Scientist: The target is the Acb2/Tad1 hairpin domain-containing protein from unclassified Caudoviricetes.

Its sequence is: MPHRDLIPPAVKPVPGPRALTPDEIHERFSFHPALSESRRNQHDYVRQLMERTAMALAGNLPNPSRELSLALTALEESMHWANKALALSPDPEAEELISLTPLERAQRAYEAYGAVTGRKNFLGDPMPEWDELGDTIQSAWIAAANIGGTP

The starting minibinder is: SEKVKEAERIFKTIKDPEEAMAHALYLVFNAESDEEFTEASKLAIDYVRRTGNQEIKKMLLLFLADYGGSPIIESLLKEVLAIQ

Predicted structure:
């Protein structure tokens, strides 16, 4: 089966530095490990706040512009750190579920990603089943899902 | 490329890990060719290697894994997985 190019096909209407839309921002930075409902709502609030802010900036500043691109990059960084603060905060409801093995955490993270993306990868293709990913891709998910986690 | 070389100079002046992460994601997401994608990815990998920044490592792993199993992506993933 031929692979697509490493660069996503022209699903982006305009190439170059202006390219990120609010929908792309929302889709690319959504990652939901197993969490309590309250913690999920906190992450959703952060995501929605950053998305609304990005839309407001894009609609009220010169667009495209280098300064807007830098501002959106900084906003994505802010979203990352806000979500990290939430992830490092105690979540008693989730702690009862935390007995998962590293593999189980990775599998749940993969399924949570699919739930947010509508079971599609970045290229818009259907996400493979876990056991169809191959060793390298599975190892990447296992490593990523267990960074910063308590053993 | 000139865009990647300019980014490399910027990376050397960034001391805040969060700012570095945002720049790395910007470069990789907006790469216009396989060569530029690879060059940008290697800058981010090199930053993780120099700093040990686990948050950028996590983001690179997830981003690259979503592209699937092409030989280029698997090679880059193996480089990231080897960092520690």
């Amino acid at each position: 089966m031929p692979h697509r190019d490493l660069i996503p096909p022209a699903v982006k209407p305009v190439p170059g530095p202006r390219a990120l839309t609010p929908d792309e921002i929302h889709e690319r930075f959504s990652f939901h490990p197993a969490l309590s409902e309250s913690r999920r709502n906190q992450h959703d609030y952060v995501r929605q706040l950053m998305e609304r802010t990005a839309m407001a900036l894009a609609g009220n500043l010169p667009n495209p512009s280098r300064e807007l691109s830098l501002a959106l990059t900084a906003l994505e960084e802010s979203m990352h750190w806000a979500n990290k603060a939430l992830a490092l905060s105690p979540d008693p409801e989730a702690e009862e579920l935390i007995s998962l093995t590293p593999l189980e955490r990775a599998q749940r993270a993969y399924e949570a990603y699919g739930a947010v993306t509508g079971r599609k990868n970045f290229l818009g293709d259907p996400m493979p089943e876990w056991d169809e990913l191959g060793d390298t891709i599975q190892s990447a998910w296992i490593a990523a899902a267990n960074i910063g986690g308590t053993p | 490329s000139e865009k990647v070389k300019e980014a490399e100079r910027i990376f050397k002046t960034i001391k805040d890990p969060e700012e570095a992460m945002a720049h790395a994601l910007y470069l990789v997401f907006n790469a216009e060719s396989d060569e530029e994608f690879t060059e940008a990815s290697k800058l981010a990998i090199d930053y993780v290697r120099r700093t040990g920044n686990q948050e950028i490592k996590k983001m690179l792993l997830l981003f690259l894994a979503d592209y699937g199993g092409s030989p280029i992506i698997e090679s880059l993933l193996k480089e990231v997985l080897a960092i520690q």

Every structure and binding outcome discussed here is a computational prediction, not a measurement.

In the first trial, might the binder's Y26V+D34P+L62I variant be expected to bind the target more poorly?

Colleague: No; it is predicted to bind better, and it becomes the parent sequence. Binder I62 keeps the leucine's contacts with target W141 and A144 and adds F31 and Y113, aromatic neighbours that suit a hydrophobic side chain. D34P removes a negative charge near target D5, along with a contact to L6. Binder position 26 has no steady contact before or after. The pose shifts, and other contacts with target L6 and I7 disappear. Better packing and less repulsion may both help, but no single swap can take the credit.

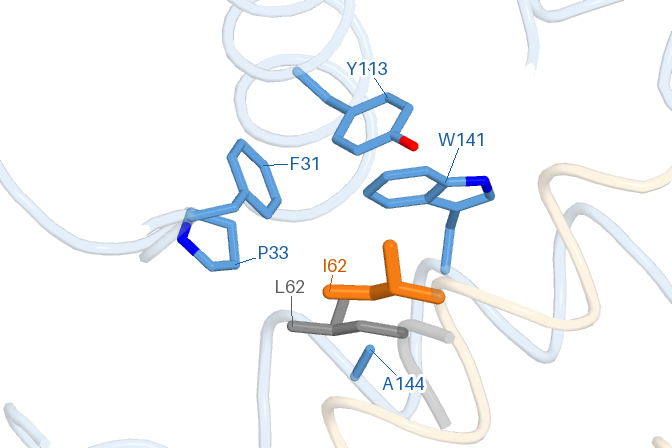
L62I, with the old side chain in gray, the new one in orange, and target F31, Y113, W141 and A144 in blue. In every panel, a dashed line is a polar contact in that particular model; the text follows the consensus of the predictions, so the two can differ.

Scientist: Up, down, or flat: predicted binding after D66Y?

Colleague: Far down, with no reliable pose. In the parent sequence, binder D66 forms a salt bridge with target R28 and hydrogen bonds to target Y113 and the F122 backbone. Tyrosine is uncharged and much larger, so it probably cannot sustain that network.

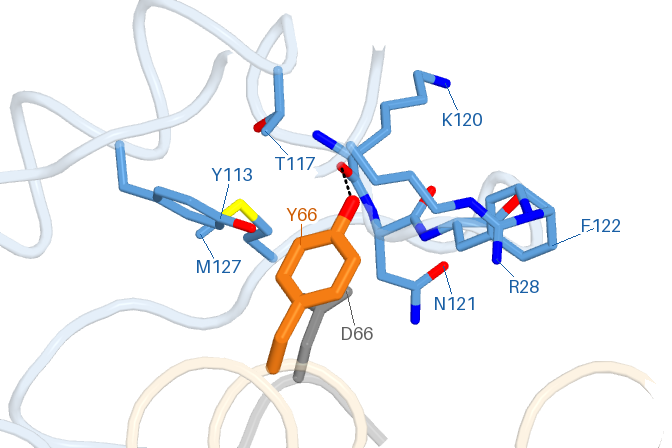
D66Y beside target R28, Y113, N121 and F122.

Scientist: How would you characterise the impact of F29I on the bound state?

Colleague: Its predicted stability is essentially unaltered, so the swap is not kept. Binder F29 rests against target L20 and F122, which isoleucine only grazes. The pose shifts and binder A22 meets target P22, possibly offsetting the loss.

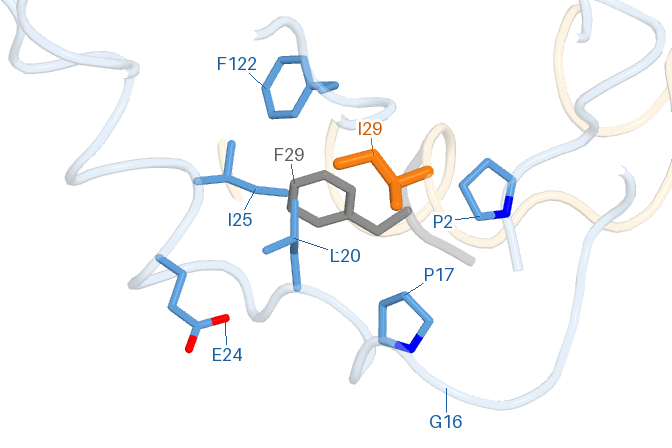
F29I near target L20, I25 and F122.

Scientist: Good or bad for binding: D66W+P71N+L81H?

Colleague: Very bad, by prediction, and no dependable complex emerges. The swaps remove binder D66's carboxylate, replace binder L81 where it lies against target S139, and change a proline with no steady target contact. Losing the aspartate is a plausible cause, given D66Y, but this trial cannot separate the three.

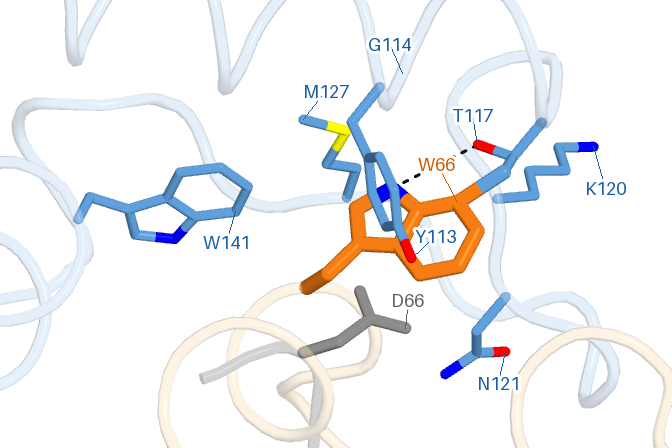
D66W among target Y113, T117, N121 and W141.

Scientist: How does E55L alter the interaction between binder and target?

Colleague: The predicted interaction is diminished. The pose shifts, yet neither glutamate nor leucine at binder position 55 touches the target consistently, so the contacts don't explain the result.

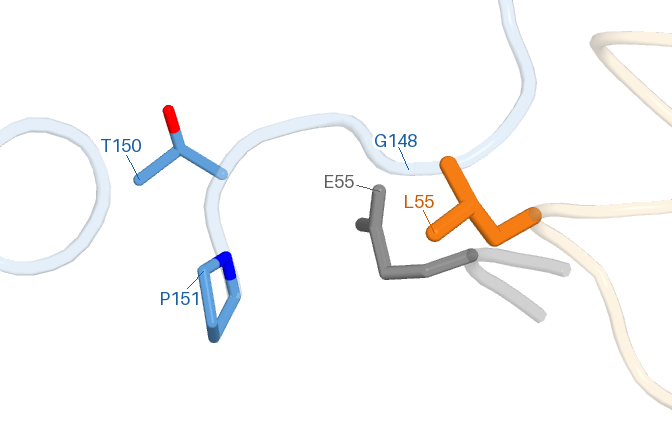
E55L with target G148, T150 and P151.

Scientist: What does E18K do to the binder's affinity for the target?

Colleague: It raises predicted affinity, and the swap joins the parent sequence. Binder E18 lies against target F29, whereas lysine merely brushes target H26. The benefit may be indirect: in the shifted pose, binder E19 hydrogen bonds to target H26, and binder A22 settles against target P22 and I25, engaging more of the binder's second helix.

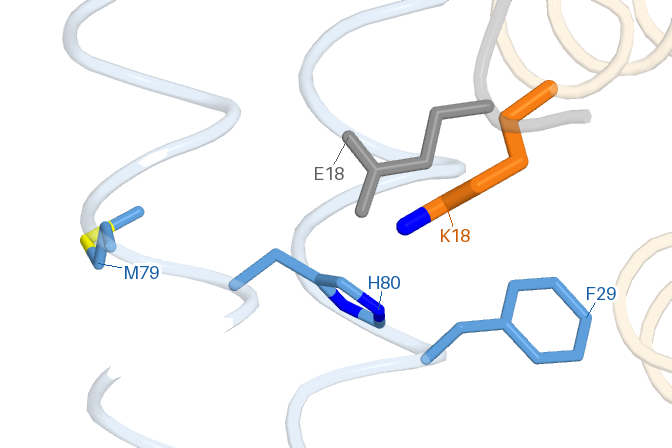
E18K with target F29, M79 and H80.

Scientist: Might the L81N variant be expected to bind more poorly?

Colleague: Yes, much poorer binding is expected, and its placement on the target is uncertain. Binder L81, on the fifth helix, contacts target S139. Asparagine is polar and less suited to helices, so it may weaken both that packing and the helix behind it.

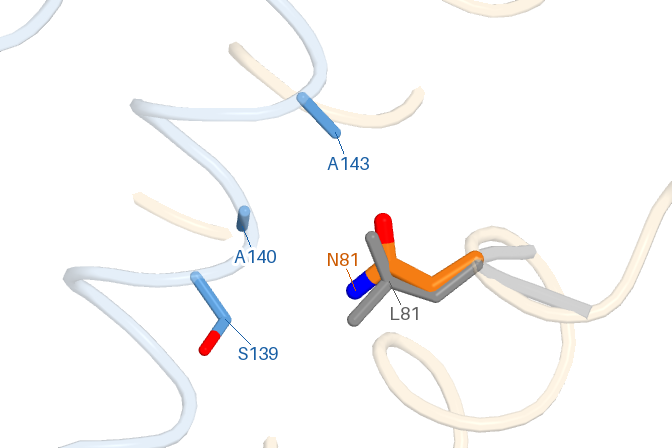
L81N laid onto the parent sequence's pose, beside target S139, A140 and A143.

Scientist: Is predicted binding up, down, or flat after E19D+F29H+K58R?

Colleague: Flat, so none is carried forward. Binder D19 retains the hydrogen bond to target H26, and binder H29 still meets target L20 and F122. Binder R58 keeps the lysine's packing on target A144 and I147 and adds hydrogen bonds to the backbone of target F29 and F31, while binder I62 loses target F31. The gains and losses may cancel.

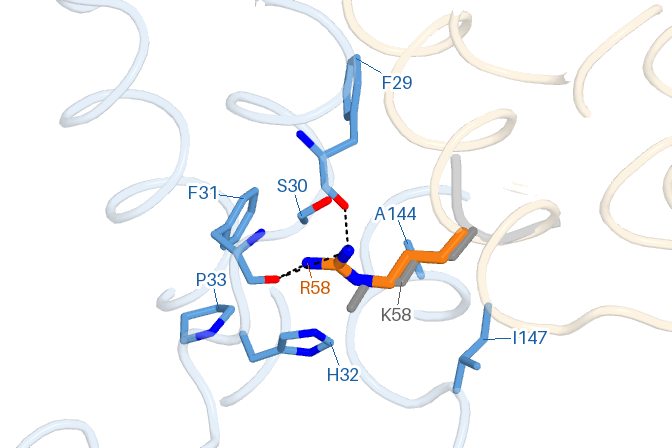
K58R near target F29, F31, A144 and I147.

Scientist: What is the impact of S70A on the bound state?

Colleague: The modelled state is about as stable as before, and serine stays. Binder S70 sits in a loop and touches target D5. Alanine gives up that contact, which suggests it contributes little.

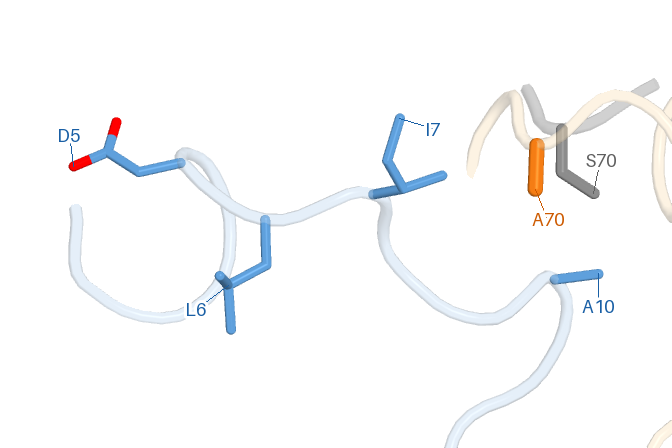
S70A near target D5, L6 and I7.

Scientist: Is Y67L good or bad for binding?

Colleague: Good, according to the prediction, and it enters the parent sequence. Binder Y67 contacts target F122 and L123, while leucine keeps only L123. The pose shifts, and binder F29 now reaches target L123 too. A smaller hydrophobic side chain may let this target loop sit more comfortably against the binder.

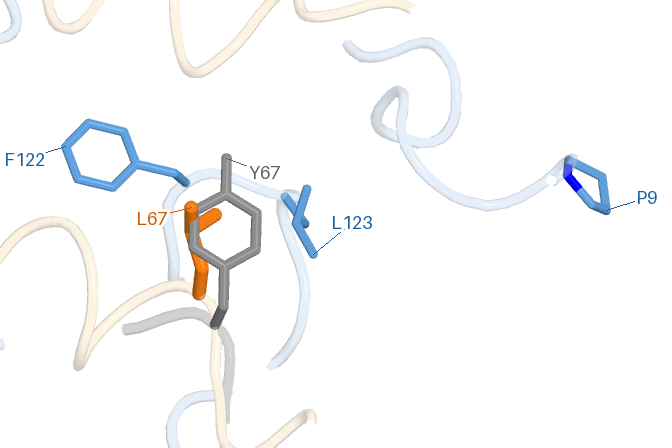
Y67L beside target P9, F122 and L123.

Scientist: How does N30W+A65M+L67W alter the interaction?

Colleague: It is predicted to be greatly diminished, with no trustworthy pose. In the parent sequence, binder N30 grazes target K12, binder A65 lies against target W141, and binder L67 meets target L123. All three side chains grow, so crowding is plausible, though no one swap can be blamed.

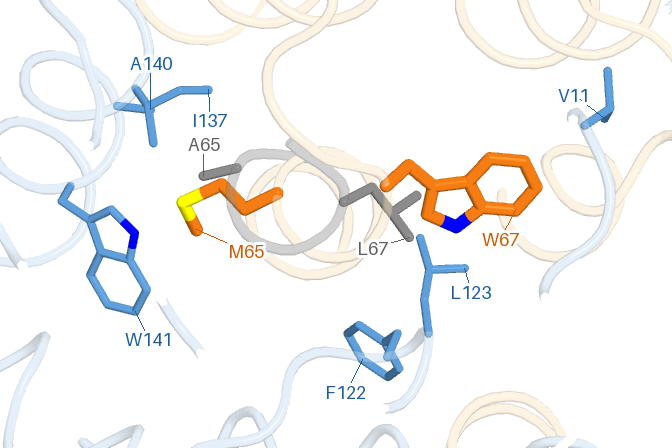
A65M+L67W laid onto the parent sequence's pose, with target F122, L123, I137 and W141.

Scientist: What does D66W alone do to affinity?

Colleague: It lowers predicted affinity sharply and leaves the pose unresolved. This swap is therefore damaging without P71N or L81H. The bulky, neutral indole cannot form the salt bridge to target R28 and probably fits poorly by target Y113 and F122.

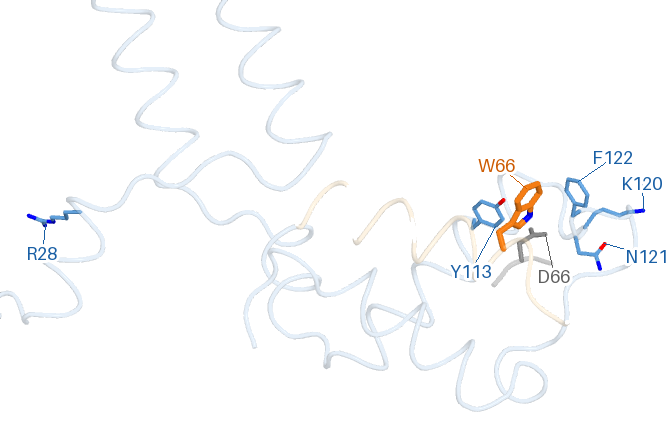
D66W beside target R28, Y113, N121 and F122.

Scientist: Would you expect A65L to bind more poorly?

Colleague: Yes, far poorer binding is predicted. Binder A65 touches target W141, and leucine also reaches I137 and A140. However, the pose shifts: binder F29 loses target L123, binder L61 loses target A140, and binder I62 loses target F31, although binder L81 picks up target A140. The larger side chain seems to wedge the surrounding interface apart.

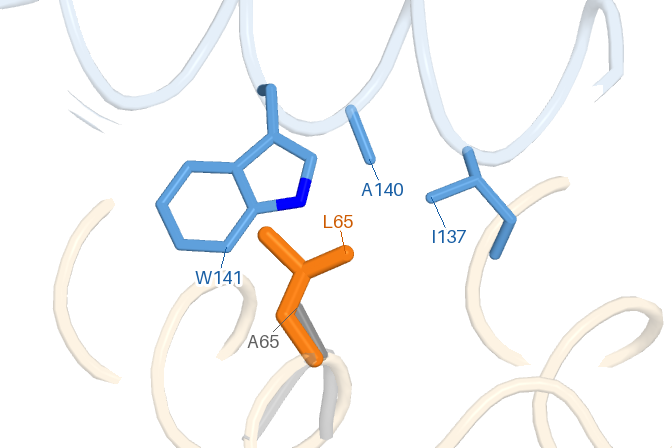
A65L, with the old binder laid onto the new pose, beside target I137, A140 and W141.

Scientist: Up, down, or flat after L81F?

Colleague: Predicted binding is flat, so leucine stays. Phenylalanine keeps target S139 and adds T136 and A140, while binder F63 gains target I25. The extra contacts bring no clear benefit, but the contrast with L81N suggests that hydrophobicity matters here more than exact shape.

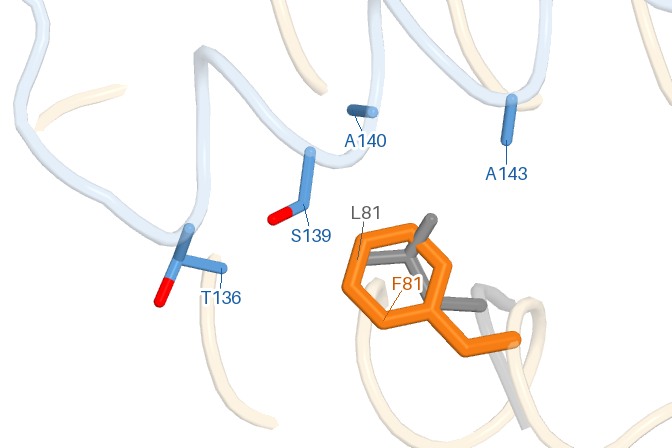
L81F beside target T136, S139 and A140.

Scientist: How would you characterise the bound state after H23Q?

Colleague: Practically unaltered in the prediction, and the swap is not kept. Histidine and glutamine both rest on target P22, so that contact apparently needs no ring.

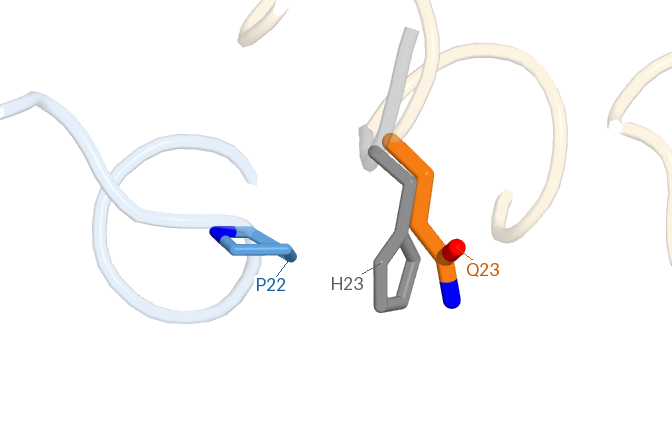
H23Q next to target P22.

Scientist: Good or bad for binding: F29V+S33D+R50K?

Colleague: Neither, as modelled, and the parent sequence stands. Binder V29 keeps target L20 but lets go of F122 and L123. Binder positions 33 and 50 have no steady target contact before or after. As with isoleucine and histidine, binder position 29 appears tolerant.

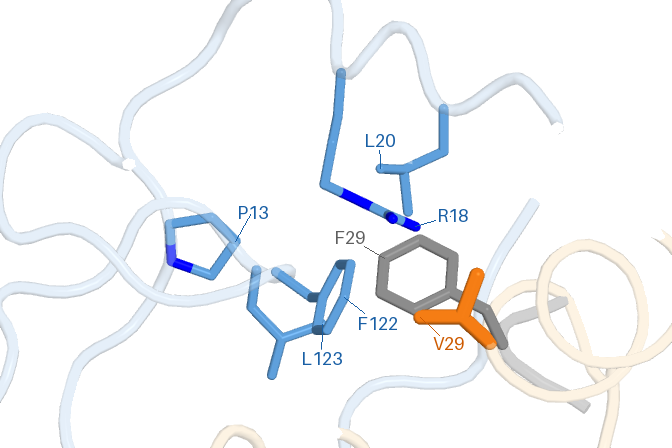
F29V near target L20, F122 and L123.

Scientist: How does A65L+K78R+L81S change the interaction?

Colleague: The computed interaction is much weaker, and the binder cannot be placed with confidence. A65L, facing target W141, is already very unfavorable alone. Serine also removes the leucine that meets target S139, which may add to the harm. The effect of replacing binder K78, which touches target T136, cannot be separated out.

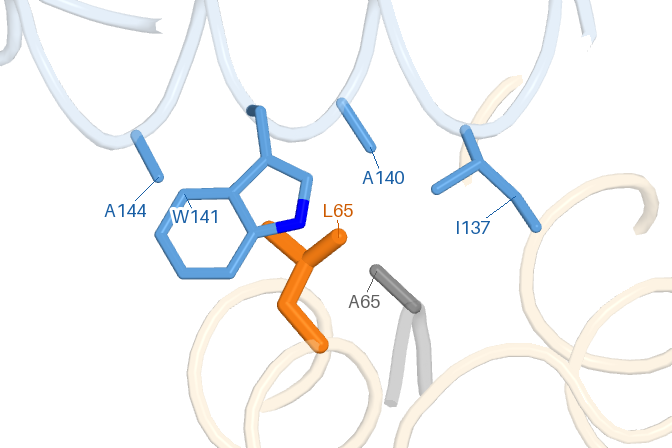
A65L among target I137, A140, W141 and A144.

Scientist: What does I62V do to affinity?

Colleague: Nothing meaningful; predicted affinity holds steady, and isoleucine stays. Valine retains target F29, Y113 and W141 while losing F31 and A144. A slightly smaller branched side chain seems sufficient for this aromatic patch.

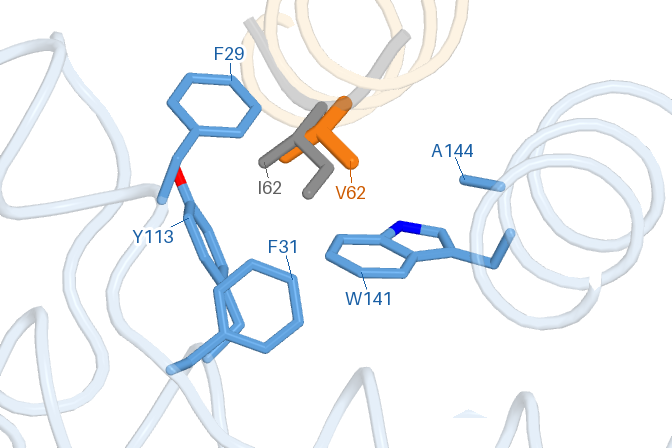
I62V among target F29, F31, Y113, W141 and A144.

Scientist: Might D66N be expected to bind more poorly?

Colleague: Yes, poorer binding is expected, though the drop is smaller than with tyrosine or tryptophan. Asparagine still lies against target Y113 and F122, with a backbone-to-backbone hydrogen bond to F122, but loses the R28 salt bridge and the Y113 hydrogen bond. Binder F29 also loses target L123, and binder I62 loses target F31. Since the size hardly changes, the carboxylate itself probably matters.

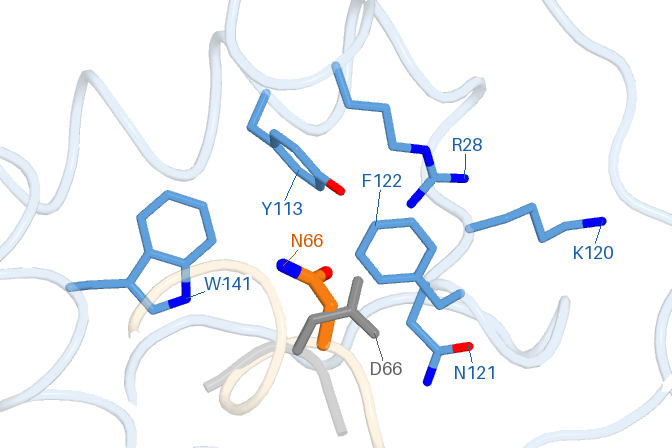
D66N beside target R28, Y113, N121 and F122.

Scientist: Which design is best overall?

Colleague: The one carrying E18K+Y26V+D34P+L62I+Y67L. It is predicted to bind far better than the start, with a confidently modelled interface.

Its sequence is: SEKVKEAERIFKTIKDPKEAMAHALVLVFNAESPEEFTEASKLAIDYVRRTGNQEIKKMLLIFLADLGGSPIIESLLKEVLAIQ

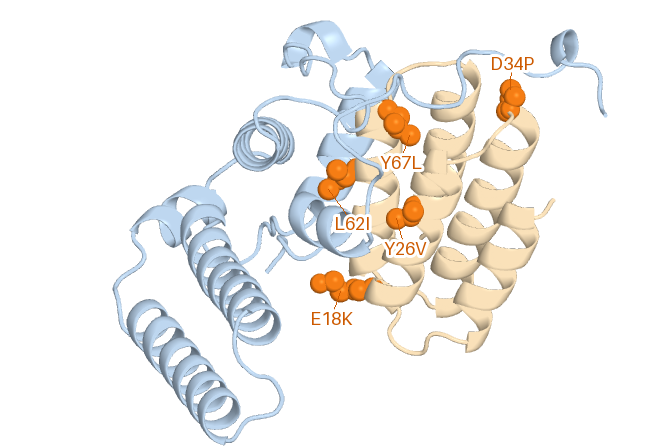
The whole final complex, with the target in pale blue, the binder in pale orange, and side chains that differ from the start as orange spheres.

Scientist: What does this target want from a binder?

Colleague: The predictions favor an interface centred on the binder's fourth helix. There, aspartate at 66 pairs with target R28 and hydrogen bonds to Y113 and the F122 backbone. Small alanine at binder position 65 fits against target W141, isoleucine or valine at 62 meets the target's aromatic patch, and leucine is preferred to tyrosine at 67, beside target L123.

On the flanks, they favor leucine or phenylalanine at binder position 81, by target S139, and a second helix seated against target P22, I25 and H26, as seen after E18K. Binder positions 23, 29 and 70 tolerate the swaps tried.

The predictions argue against losing the charge at binder position 66, adding bulk at 65 or 66, placing a polar residue at 81, or using leucine at 55. They reward side chains that fit without displacing neighbouring contacts more than side chains that simply touch more of the target.